Designing a minibinder against a PilZ domain protein

The target is a PilZ domain-containing protein from Desulfobotulus, and the sequence used here may be only one domain of it. PilZ domains are best known as bacterial sensors of the signalling molecule cyclic di-GMP. The surface covered by the binder is made mostly of neighbouring strands, with a few loops at its edges. Its middle is largely nonpolar, one edge is rich in acidic residues, and arginines and histidines lie among the rest. A binder therefore meets greasy, charged and polar ground within a small area.

Target sequence: MIQTKNPAEKRRFPFRPETRNLIHFTVLGEEGAITMQGMGRTLNISLGGVLLEIHAPVPEGKKVQLSMGMGDDVLDLDAVVAHARPSGKNTIYAGLSFLPMTGPKAKLLSLFIEQFESE

On that surface, L22, I23, M39 and V74 supply much of the nonpolar middle, with I34 and M36 off to one side. D72, D73 and D76 form the acidic edge. R20 and R41 are basic, while H24, Q37, H55 and S67 offer polar groups. The binder is a small protein of 67 residues whose helices 1, 2 and 3 all reach the target.

Starting binder sequence: MEIEIDEEEFEPAKYILEDQSIKSALKMLGHQIKKFPEIKDEEVKKESAKDIKYMIIFIKEKIEEEQ

The two are predicted to dock like this:
């Protein structure tokens, strides 16, 4: 049996509010070894991914463990570096695509993002 | 011996943290300390220690500003 995605999920990804949340990341290599780490902030976020401003040139295609400040909590997300480019300042803009997450985690992220719809 | 802080080393962390609360920064600092022993590569570990140092400096200065 082939599982199909709910069509409404495509429409959630276009909503991508600007954010400024503190983050910490680790880049994973072979056997899950941490090959890079750093701090930064979010610039925008959706259910499908996040744009970060960071100080380290992260390699495209690598797996990343992201820890994002969400009010008084930290949300841990798994992702892949989709693109990375210099900001024109002394920083890097990195776009991450989220890997599949558990239902409860997706719900928490959705609730966080929905806060910006009422503004 | 006093702790020496190079202003150029501090400035990059400052802009990342400037809109963050002390509570949020403390929670993230705790997370960074927890991750630190998982790092085996010496160069990555040095960078993590530097980021932890900058986070501590930021939190200290933020507390002092609120006095």
């Amino acid at each position: 049996m082939i599982q199909t995605k709910n069509p409404a999920e495509k429409r959630r990804f276009p909503f991508r509010p600007e954010t400024r949340n503190l983050i910490h990341f680790t880049v994973l290599g072979e056997e899950g070894a941490i090959t890079m780490q750093g701090m930064g902030r979010t610039l925008n976020i959706s259910l499908g991914g996040v744009l970060l401003e960071i100080h380290a040139p992260v390699p495209e295609g690598k797996k990343v463990q992201l820890s994002m400040g969400m009010g008084d909590d930290v949300l841990d997300l798994d992702a892949v570096v989709a693109h990375a480019r210099p900001s024109g300042k002394n920083t890097i803009y990195a776009g991450l695509s989220f890997l599949p997450m558990t239902g409860p985690k997706a719900k928490l992220l959705s609730l966080f993002i929905e806060q910006f719809e009422s503004e | 011996m006093e702790i020496e802080i190079d202003e150029e080393e501090f400035e990059p962390a400052k802009y990342i943290l400037e809109d963050q609360s002390i509570k949020s920064a403390l929670k993230m600092l705790g997370h960074q300390i927890k991750k630190f022993p998982e790092i085996k590569d010496e160069e990555v570990k040095k960078e993590s220690a530097k980021d932890i140092k900058y986070m501590i400096i930021f939190i200290k200065e933020k507390i002092e500003e609120e006095q």

In the starting model, binder residues L17 and M28 sat over the nonpolar middle, and K23 and K27 faced the aspartates. Q20 hydrogen-bonded to the backbone of R20, and Q32 lay against H24 and M39. On helix 3, V44 and D51 met the stretch from T35 to M39. Every structure and every binding effect described here was computed; none was measured in a laboratory. Each mutant was compared with the parent sequence, meaning the best design found up to that point, and a mutation was carried forward only if its mutant replaced that parent.

The first mutant carried V44N, which put a polar amide in place of a small nonpolar side chain on helix 3. It was a far poorer predicted binder, and the starting design remained the parent sequence. V44 had rested against T35, M36 and Q37 of the target. N44 lost those contacts and instead hydrogen-bonded through its side chain to the backbone of I34. One polar contact probably did not repay the nonpolar contact given up.

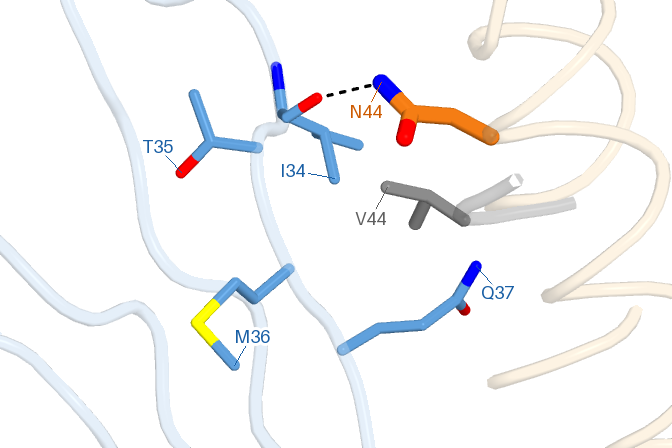
V44N near target residues I34, T35, M36 and Q37, with the old side chain in gray, the new one in orange and the target's residues in blue. Only one of the repeated predictions is pictured each time, with dashes for its possible hydrogen bonds; a bond that most other predictions lack is treated as absent in the text.

The next mutant, Y15F, removed only the hydroxyl group from a tyrosine on helix 1. Predicted binding was about the same, so the parent sequence did not change. Y15 had lain against R41 and E53 of the target; F15 kept the contact with R41 and lost the one with E53. The hydroxyl seems to have contributed little.

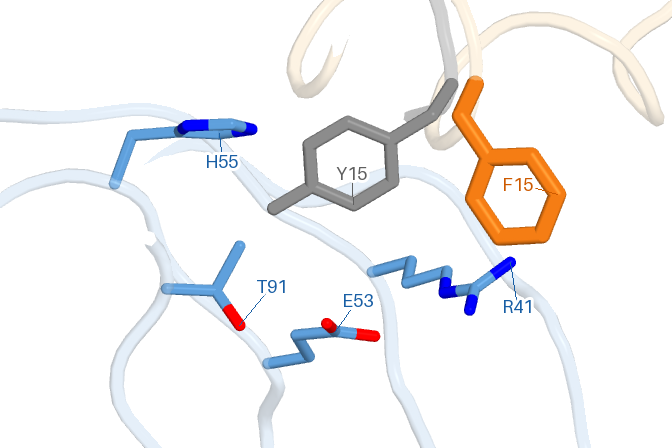
Y15F near target residues R41, E53, H55 and T91.

Y15L went further at the same position, exchanging the aromatic ring for a smaller, branched nonpolar side chain. This mutant was predicted to improve binding and became the new parent sequence. L15 touched the target's K89 rather than the side chains of R41 and E53, while its backbone formed a hydrogen bond to R41. Nearby, P12 now reached N90, I16 reached I54 and D51 hydrogen-bonded to H55, although K27 lost its salt bridge with D73. Since taking away the hydroxyl alone had changed little, the gain probably came from replacing the ring with a smaller side chain.

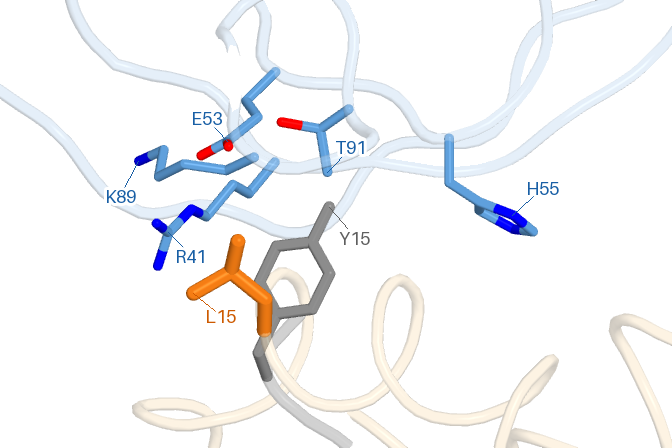
Y15L near target residues R41, E53, H55, K89 and T91.

A triple mutant followed, with I16T on helix 1 and M28L and Q32L on helix 2. It was expected to hurt binding severely, and the parent sequence stood. I16 had touched G40, R41, I54 and H55, whereas T16 had only a slight contact, with P17 of the target. L28 still met L22 and added S67 and V74, and L32 met H24 and M39. The whole binder also shifted on the surface, and Q20 lost its hydrogen bond to the backbone of R20. With three mutations and a moved binder, the loss cannot be assigned to any one of them.

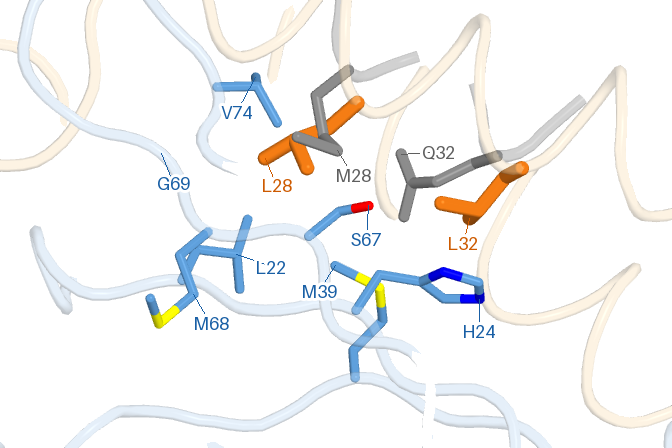
M28L and Q32L near target residues L22, H24, M39, S67, M68, G69 and V74, with the old binder laid onto the new pose.

D51S shortened an acidic side chain on helix 3 and removed its charge. The mutant was a poorer predicted binder and was not carried forward. D51 had hydrogen-bonded to both Q37 and H55 of the target and had rested on M39. S51 kept Q37 and M39 but lost H55. The shorter, uncharged side chain was probably a weaker partner for this polar corner.

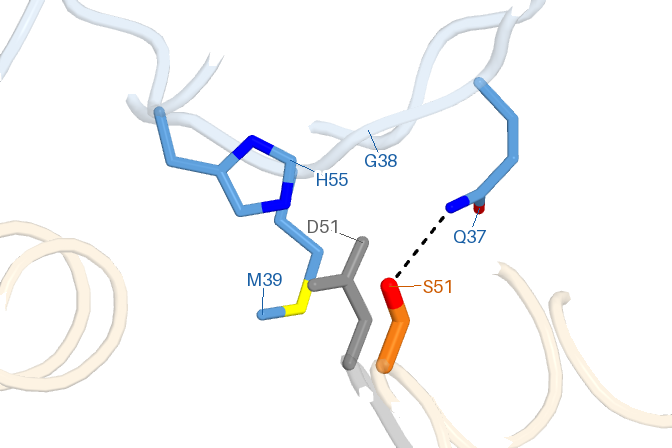
D51S near target residues Q37, G38, M39 and H55.

Q20K replaced a neutral amide with a positive charge in the loop between helices 1 and 2. Binding was predicted to be impaired, and the parent sequence kept its glutamine. The side chain of Q20 had hydrogen-bonded to the backbone of R20 while lying against L22. K20 still lay against both residues but made no hydrogen bond. Placing a positive lysine beside a positive arginine was probably unfavourable as well.

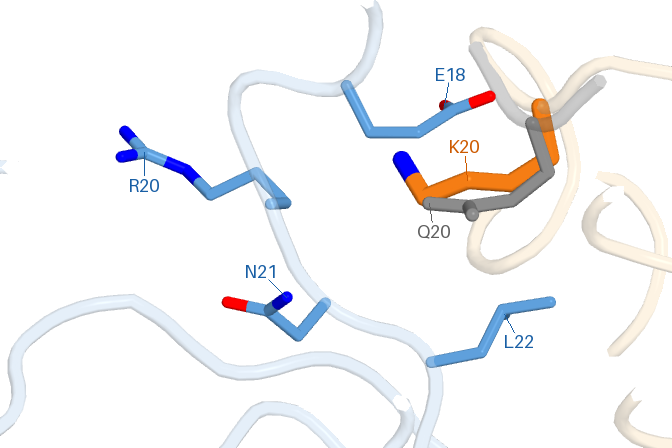
Q20K near target residues E18, R20, N21 and L22.

Another triple mutant combined D19L and D41N, both in loops, with K27G on helix 2. The prediction was much worse than for the parent sequence, which was retained. In the parent, D19 and D41 had only light contact with R41 and I34 respectively, but K27 lay along D72 and hydrogen-bonded to its backbone. The model of the mutant gave no dependable placement on the target, so its new contacts cannot be read. Loss of the lysine side chain may have contributed, but the three mutations were not separated.

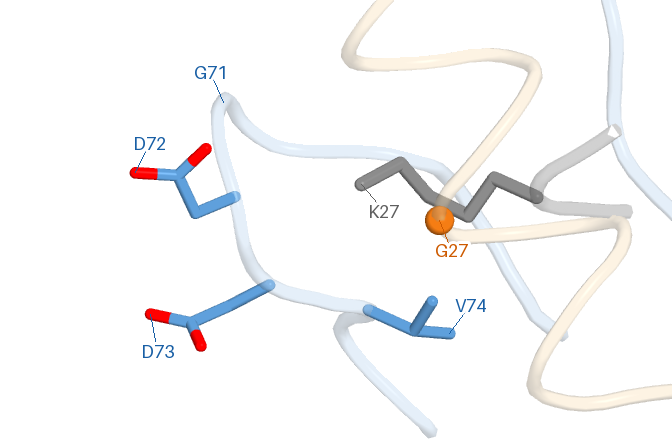
K27G near target residues G71, D72, D73 and V74.

The next mutant joined L15E and I16T on helix 1 to K27T on helix 2. It came out about level with the parent sequence in predicted binding, and none of its mutations was kept. E15 had only slight contact with R41 and H55, and its backbone no longer hydrogen-bonded to R41. T16 held on to G40 and gained M39, while T27 only grazed the aspartates that K27 had engaged. P12 and L17 gained contacts with H55 and M39 respectively. These gains may have offset the losses, though the contacts do not show how the balance was struck.

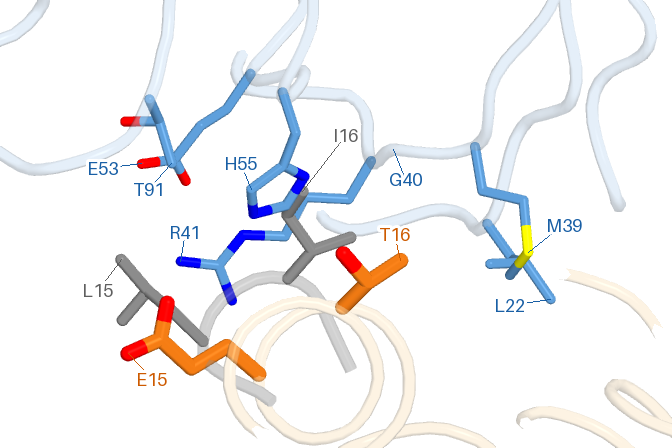
I16T and L15E near target residues L22, M39, G40, R41, E53, H55 and T91.

L17Q, at the end of helix 1, was then combined with E18M and D19Y in the adjoining loop. This mutant was a far poorer predicted binder, leaving the parent sequence in place. L17 had rested on L22 of the target, while E18 and D19 had brushed R41. No reliable placement was found for the mutant, so its contacts are unknown. Putting a polar amide where leucine had met leucine may have hurt, but the two loop mutations could have done so too.

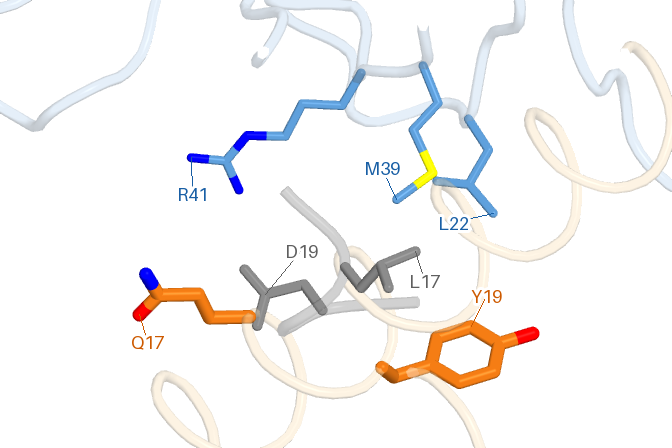
L17Q and D19Y near target residues L22, M39 and R41, with the variant laid onto the earlier design's pose.

The mutant after that carried Q20W in the loop, with K27H and M28I on helix 2. Predicted binding was diminished greatly, and the parent sequence was unchanged. W20 kept only a faint contact with L22 and lost the hydrogen bond to the backbone of R20. H27 turned up against V74 instead of D72, while I28 still covered L22 and I23 and added H24. The nonpolar contact at position 28 survived, so the lost polar contacts at positions 20 and 27 are the likelier source of trouble, though neither was tested apart from the other here.

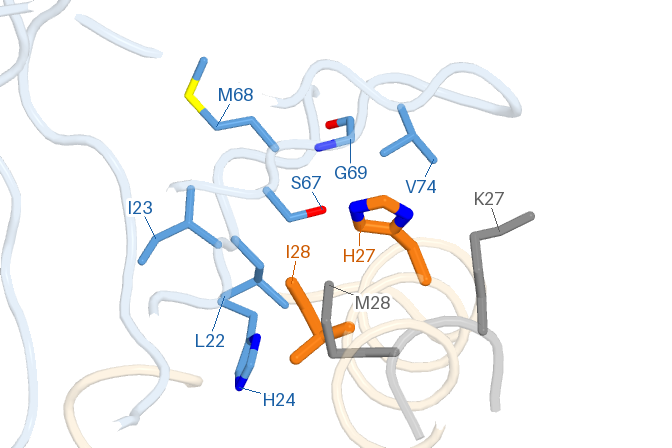
M28I and K27H near target residues L22, I23, H24, S67, M68, G69 and V74.

I16V trimmed a nonpolar side chain on helix 1 while keeping its character. The prediction barely moved, and I16 stayed in the parent sequence. I16 had touched G40, R41, I54 and H55; V16 touched G40, E53 and I54. Elsewhere, D19 gained a salt bridge with R20, and L15 lost its backbone hydrogen bond to R41. The smaller side chain was probably enough to fill much the same space.

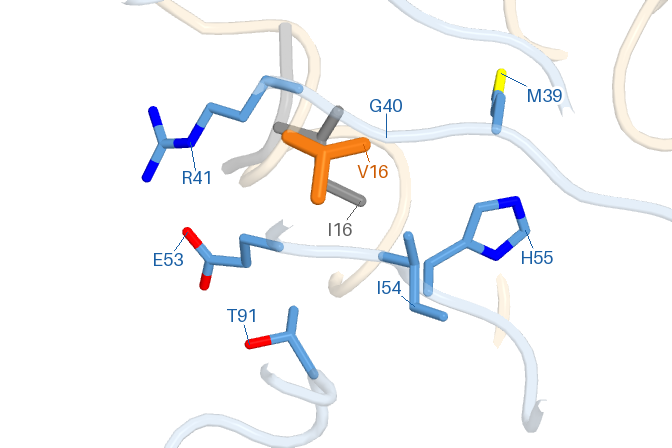
I16V near target residues M39, G40, R41, E53, I54, H55 and T91.

The next triple mutant carried P12F on helix 1, H31K on helix 2 and V44N on helix 3. It was a better predicted binder, and all three mutations passed into the new parent sequence. P12 had touched only N90, whereas F12 spread over G40, E53, I54, H55 and T91. H31 had met H24 and S67, with a hydrogen bond to S67; K31 stayed by S67 and formed a salt bridge with D76. N44 hydrogen-bonded to the backbone of T35 and kept contact with M36, but lost the contacts of V44 with T35 and Q37. The broad ring and the new charge pairing probably outweighed any cost at position 44, but the three were not tested separately in this parent.

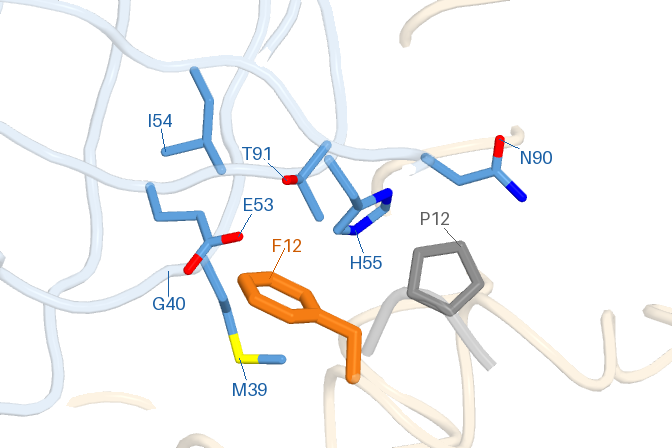
P12F near target residues M39, G40, E53, I54, H55, N90 and T91.

K31F exchanged the newly acquired lysine on helix 2 for a large aromatic side chain. The mutant was expected to bind less well, and lysine remained. F31 reached H24 and V74 as well as S67, so it touched more residues than K31 had. It could not, however, form the salt bridge with D76, and S21 and S24 lost their contacts with D72. Near this acidic edge, the charge was probably worth more than the extra nonpolar contact.

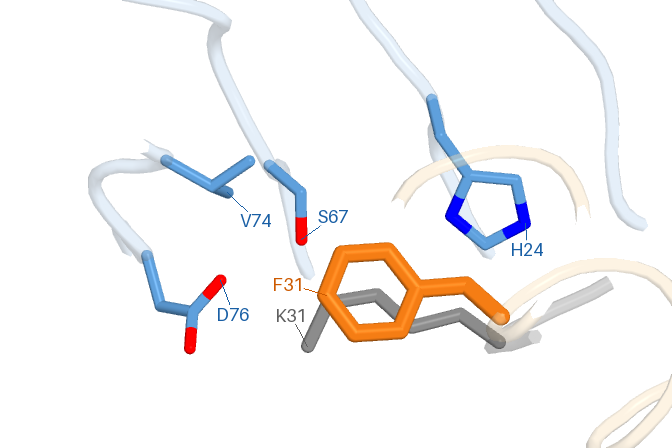
K31F near target residues H24, S67, V74 and D76.

K31P placed a rigid proline at the same point on the helix. This too was a poorer predicted binder, and the parent sequence held. P31 lost both S67 and the salt bridge with D76, keeping no more than a passing contact with Q37. As with phenylalanine, the missing positive charge offers a reasonable explanation, and proline also tends to disturb a helix.

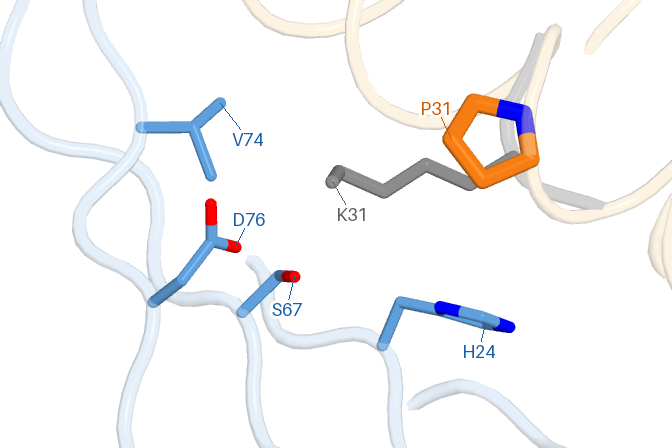
K31P near target residues H24, S67, V74 and D76.

I39A cut back a nonpolar side chain in the loop between helices 2 and 3. The effect on predicted binding was large and harmful, so I39 was retained. In the parent, I39 had lain against M36 and Q37 of the target. The mutant had no trustworthy placement from which to read new contacts. Alanine is probably too small to replace the nonpolar contact that isoleucine supplied.

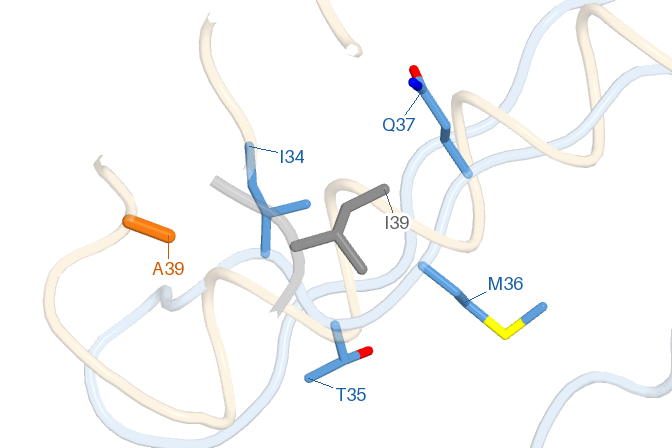
I39A near target residues I34, T35, M36 and Q37, with the variant laid onto the earlier design's pose.

M28L, on helix 2, exchanged one nonpolar side chain for another of similar size but different shape. On its own in this parent, it was predicted to boost binding, and leucine was carried forward. M28 had touched L22, I23, H24, S67, M68 and V74; L28 kept all of these except M68. E8 gained contact with N90, while K35 lost its contacts with T26 and Q65. The contacts do not explain the improvement, since more were lost than gained.

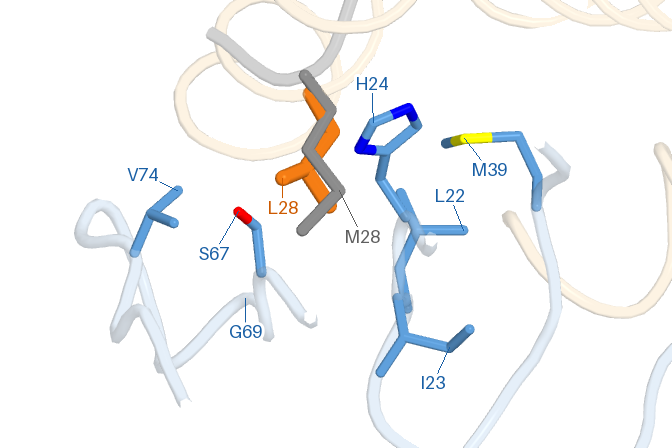
M28L near target residues L22, I23, H24, M39, S67, G69 and V74.

Q32L put a nonpolar side chain in place of an amide, also on helix 2. It was predicted to impair binding and was not adopted. Q32 had rested on H24 and M39, with its backbone hydrogen-bonded to Q37. L32 kept all of this and added side-chain contact with Q37, while M55 lost L22. A polar side chain may simply suit the ground between H24 and Q37 better than a greasy one.

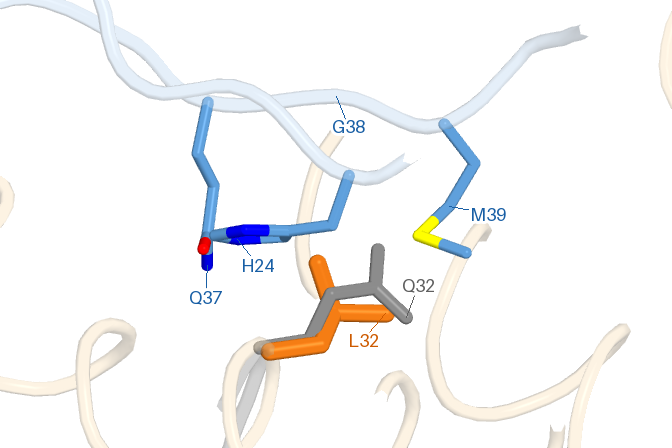
Q32L near target residues H24, Q37, G38 and M39.

The following mutant combined L15A on helix 1, L28F on helix 2 and M55L on helix 3. It was a much poorer predicted binder, and the parent sequence survived intact. A15 made no lasting contact with the target, where L15 had touched R41. F28 kept every contact of L28 and added M68 and G69, while L55 kept M39 but lost L22. Q20 also lost its hydrogen bond to the backbone of R20. Shrinking position 15 may have cost contact, but the mutations were not separated.

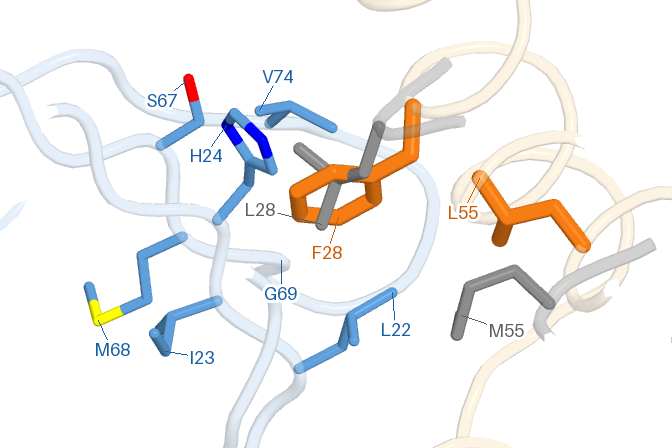
L28F and M55L near target residues L22, I23, H24, S67, M68, G69 and V74.

F36A removed a whole aromatic ring from helix 2. Predicted binding stayed about the same, so F36 was left in place. Both F36 and A36 had only a slight contact with Q37, and K35 gained contact with T26 in the mutant. The ring probably mattered little because it was hardly involved with the target.

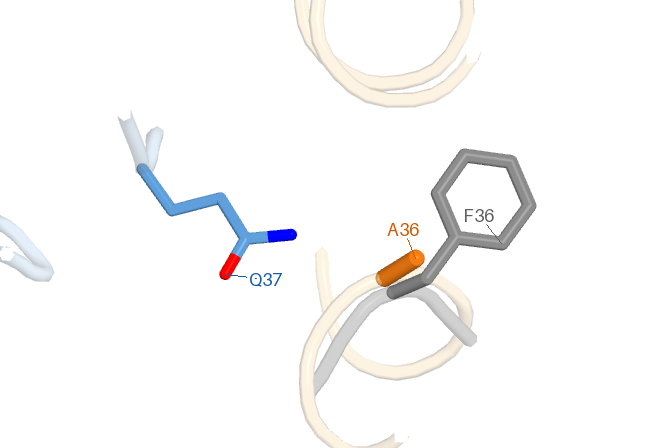
F36A near target residue Q37.

The best design was therefore the parent sequence that had acquired M28L. It differed from the start by P12F, Y15L, M28L, H31K and V44N, and it was a far better predicted binder than the starting design.

Final binder sequence: MEIEIDEEEFEFAKLILEDQSIKSALKLLGKQIKKFPEIKDEENKKESAKDIKYMIIFIKEKIEEEQ

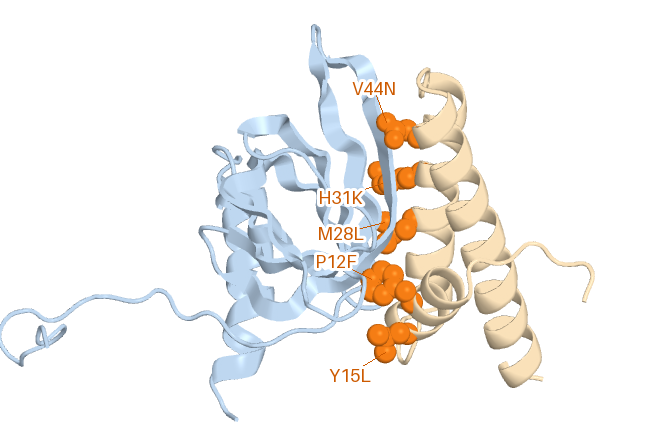
The whole final complex, with the target in pale blue, the binder in pale orange and the side chains that differ from the start shown as orange spheres.

Taken together, the predictions favor a binder that matches each part of this surface in kind. Over the nonpolar middle, position 28 calls for a nonpolar side chain, with leucine preferred to methionine. Leucine at position 17 also meets L22, though the polar replacement there was tried only alongside others. At position 39, the bulk of isoleucine matters, and alanine was too small. Position 15 favored leucine over either aromatic residue, while position 16 accepted valine with little change.

The acidic edge favors positive charge. Lysine at position 31 pairs with D76, and neither phenylalanine nor proline replaced it well. K23 and K27 face D72 and D73 in the final model, but K23 was never varied, and threonine at position 27 was tolerated in one combination. Near R20, position 20 favors the neutral, hydrogen-bonding glutamine over lysine. Glutamine also suits position 32, beside H24 and Q37, and aspartate suits position 51, where it can reach H55.

Two lessons remain less certain. Phenylalanine at position 12 covers a wide patch around I54 and H55, but it arrived with two other mutations. Asparagine at position 44 hurt greatly alone in the starting design, yet belonged to a combination that helped, so valine deserves another test there. The predictions advise against giving up the charge facing D76, adding positive charge beside R20, trimming I39, or making position 32 greasy. They also suggest that extra contacts alone are a poor guide: F31 and L32 both touched more of the target than the residues they replaced, and both were predicted to bind less well.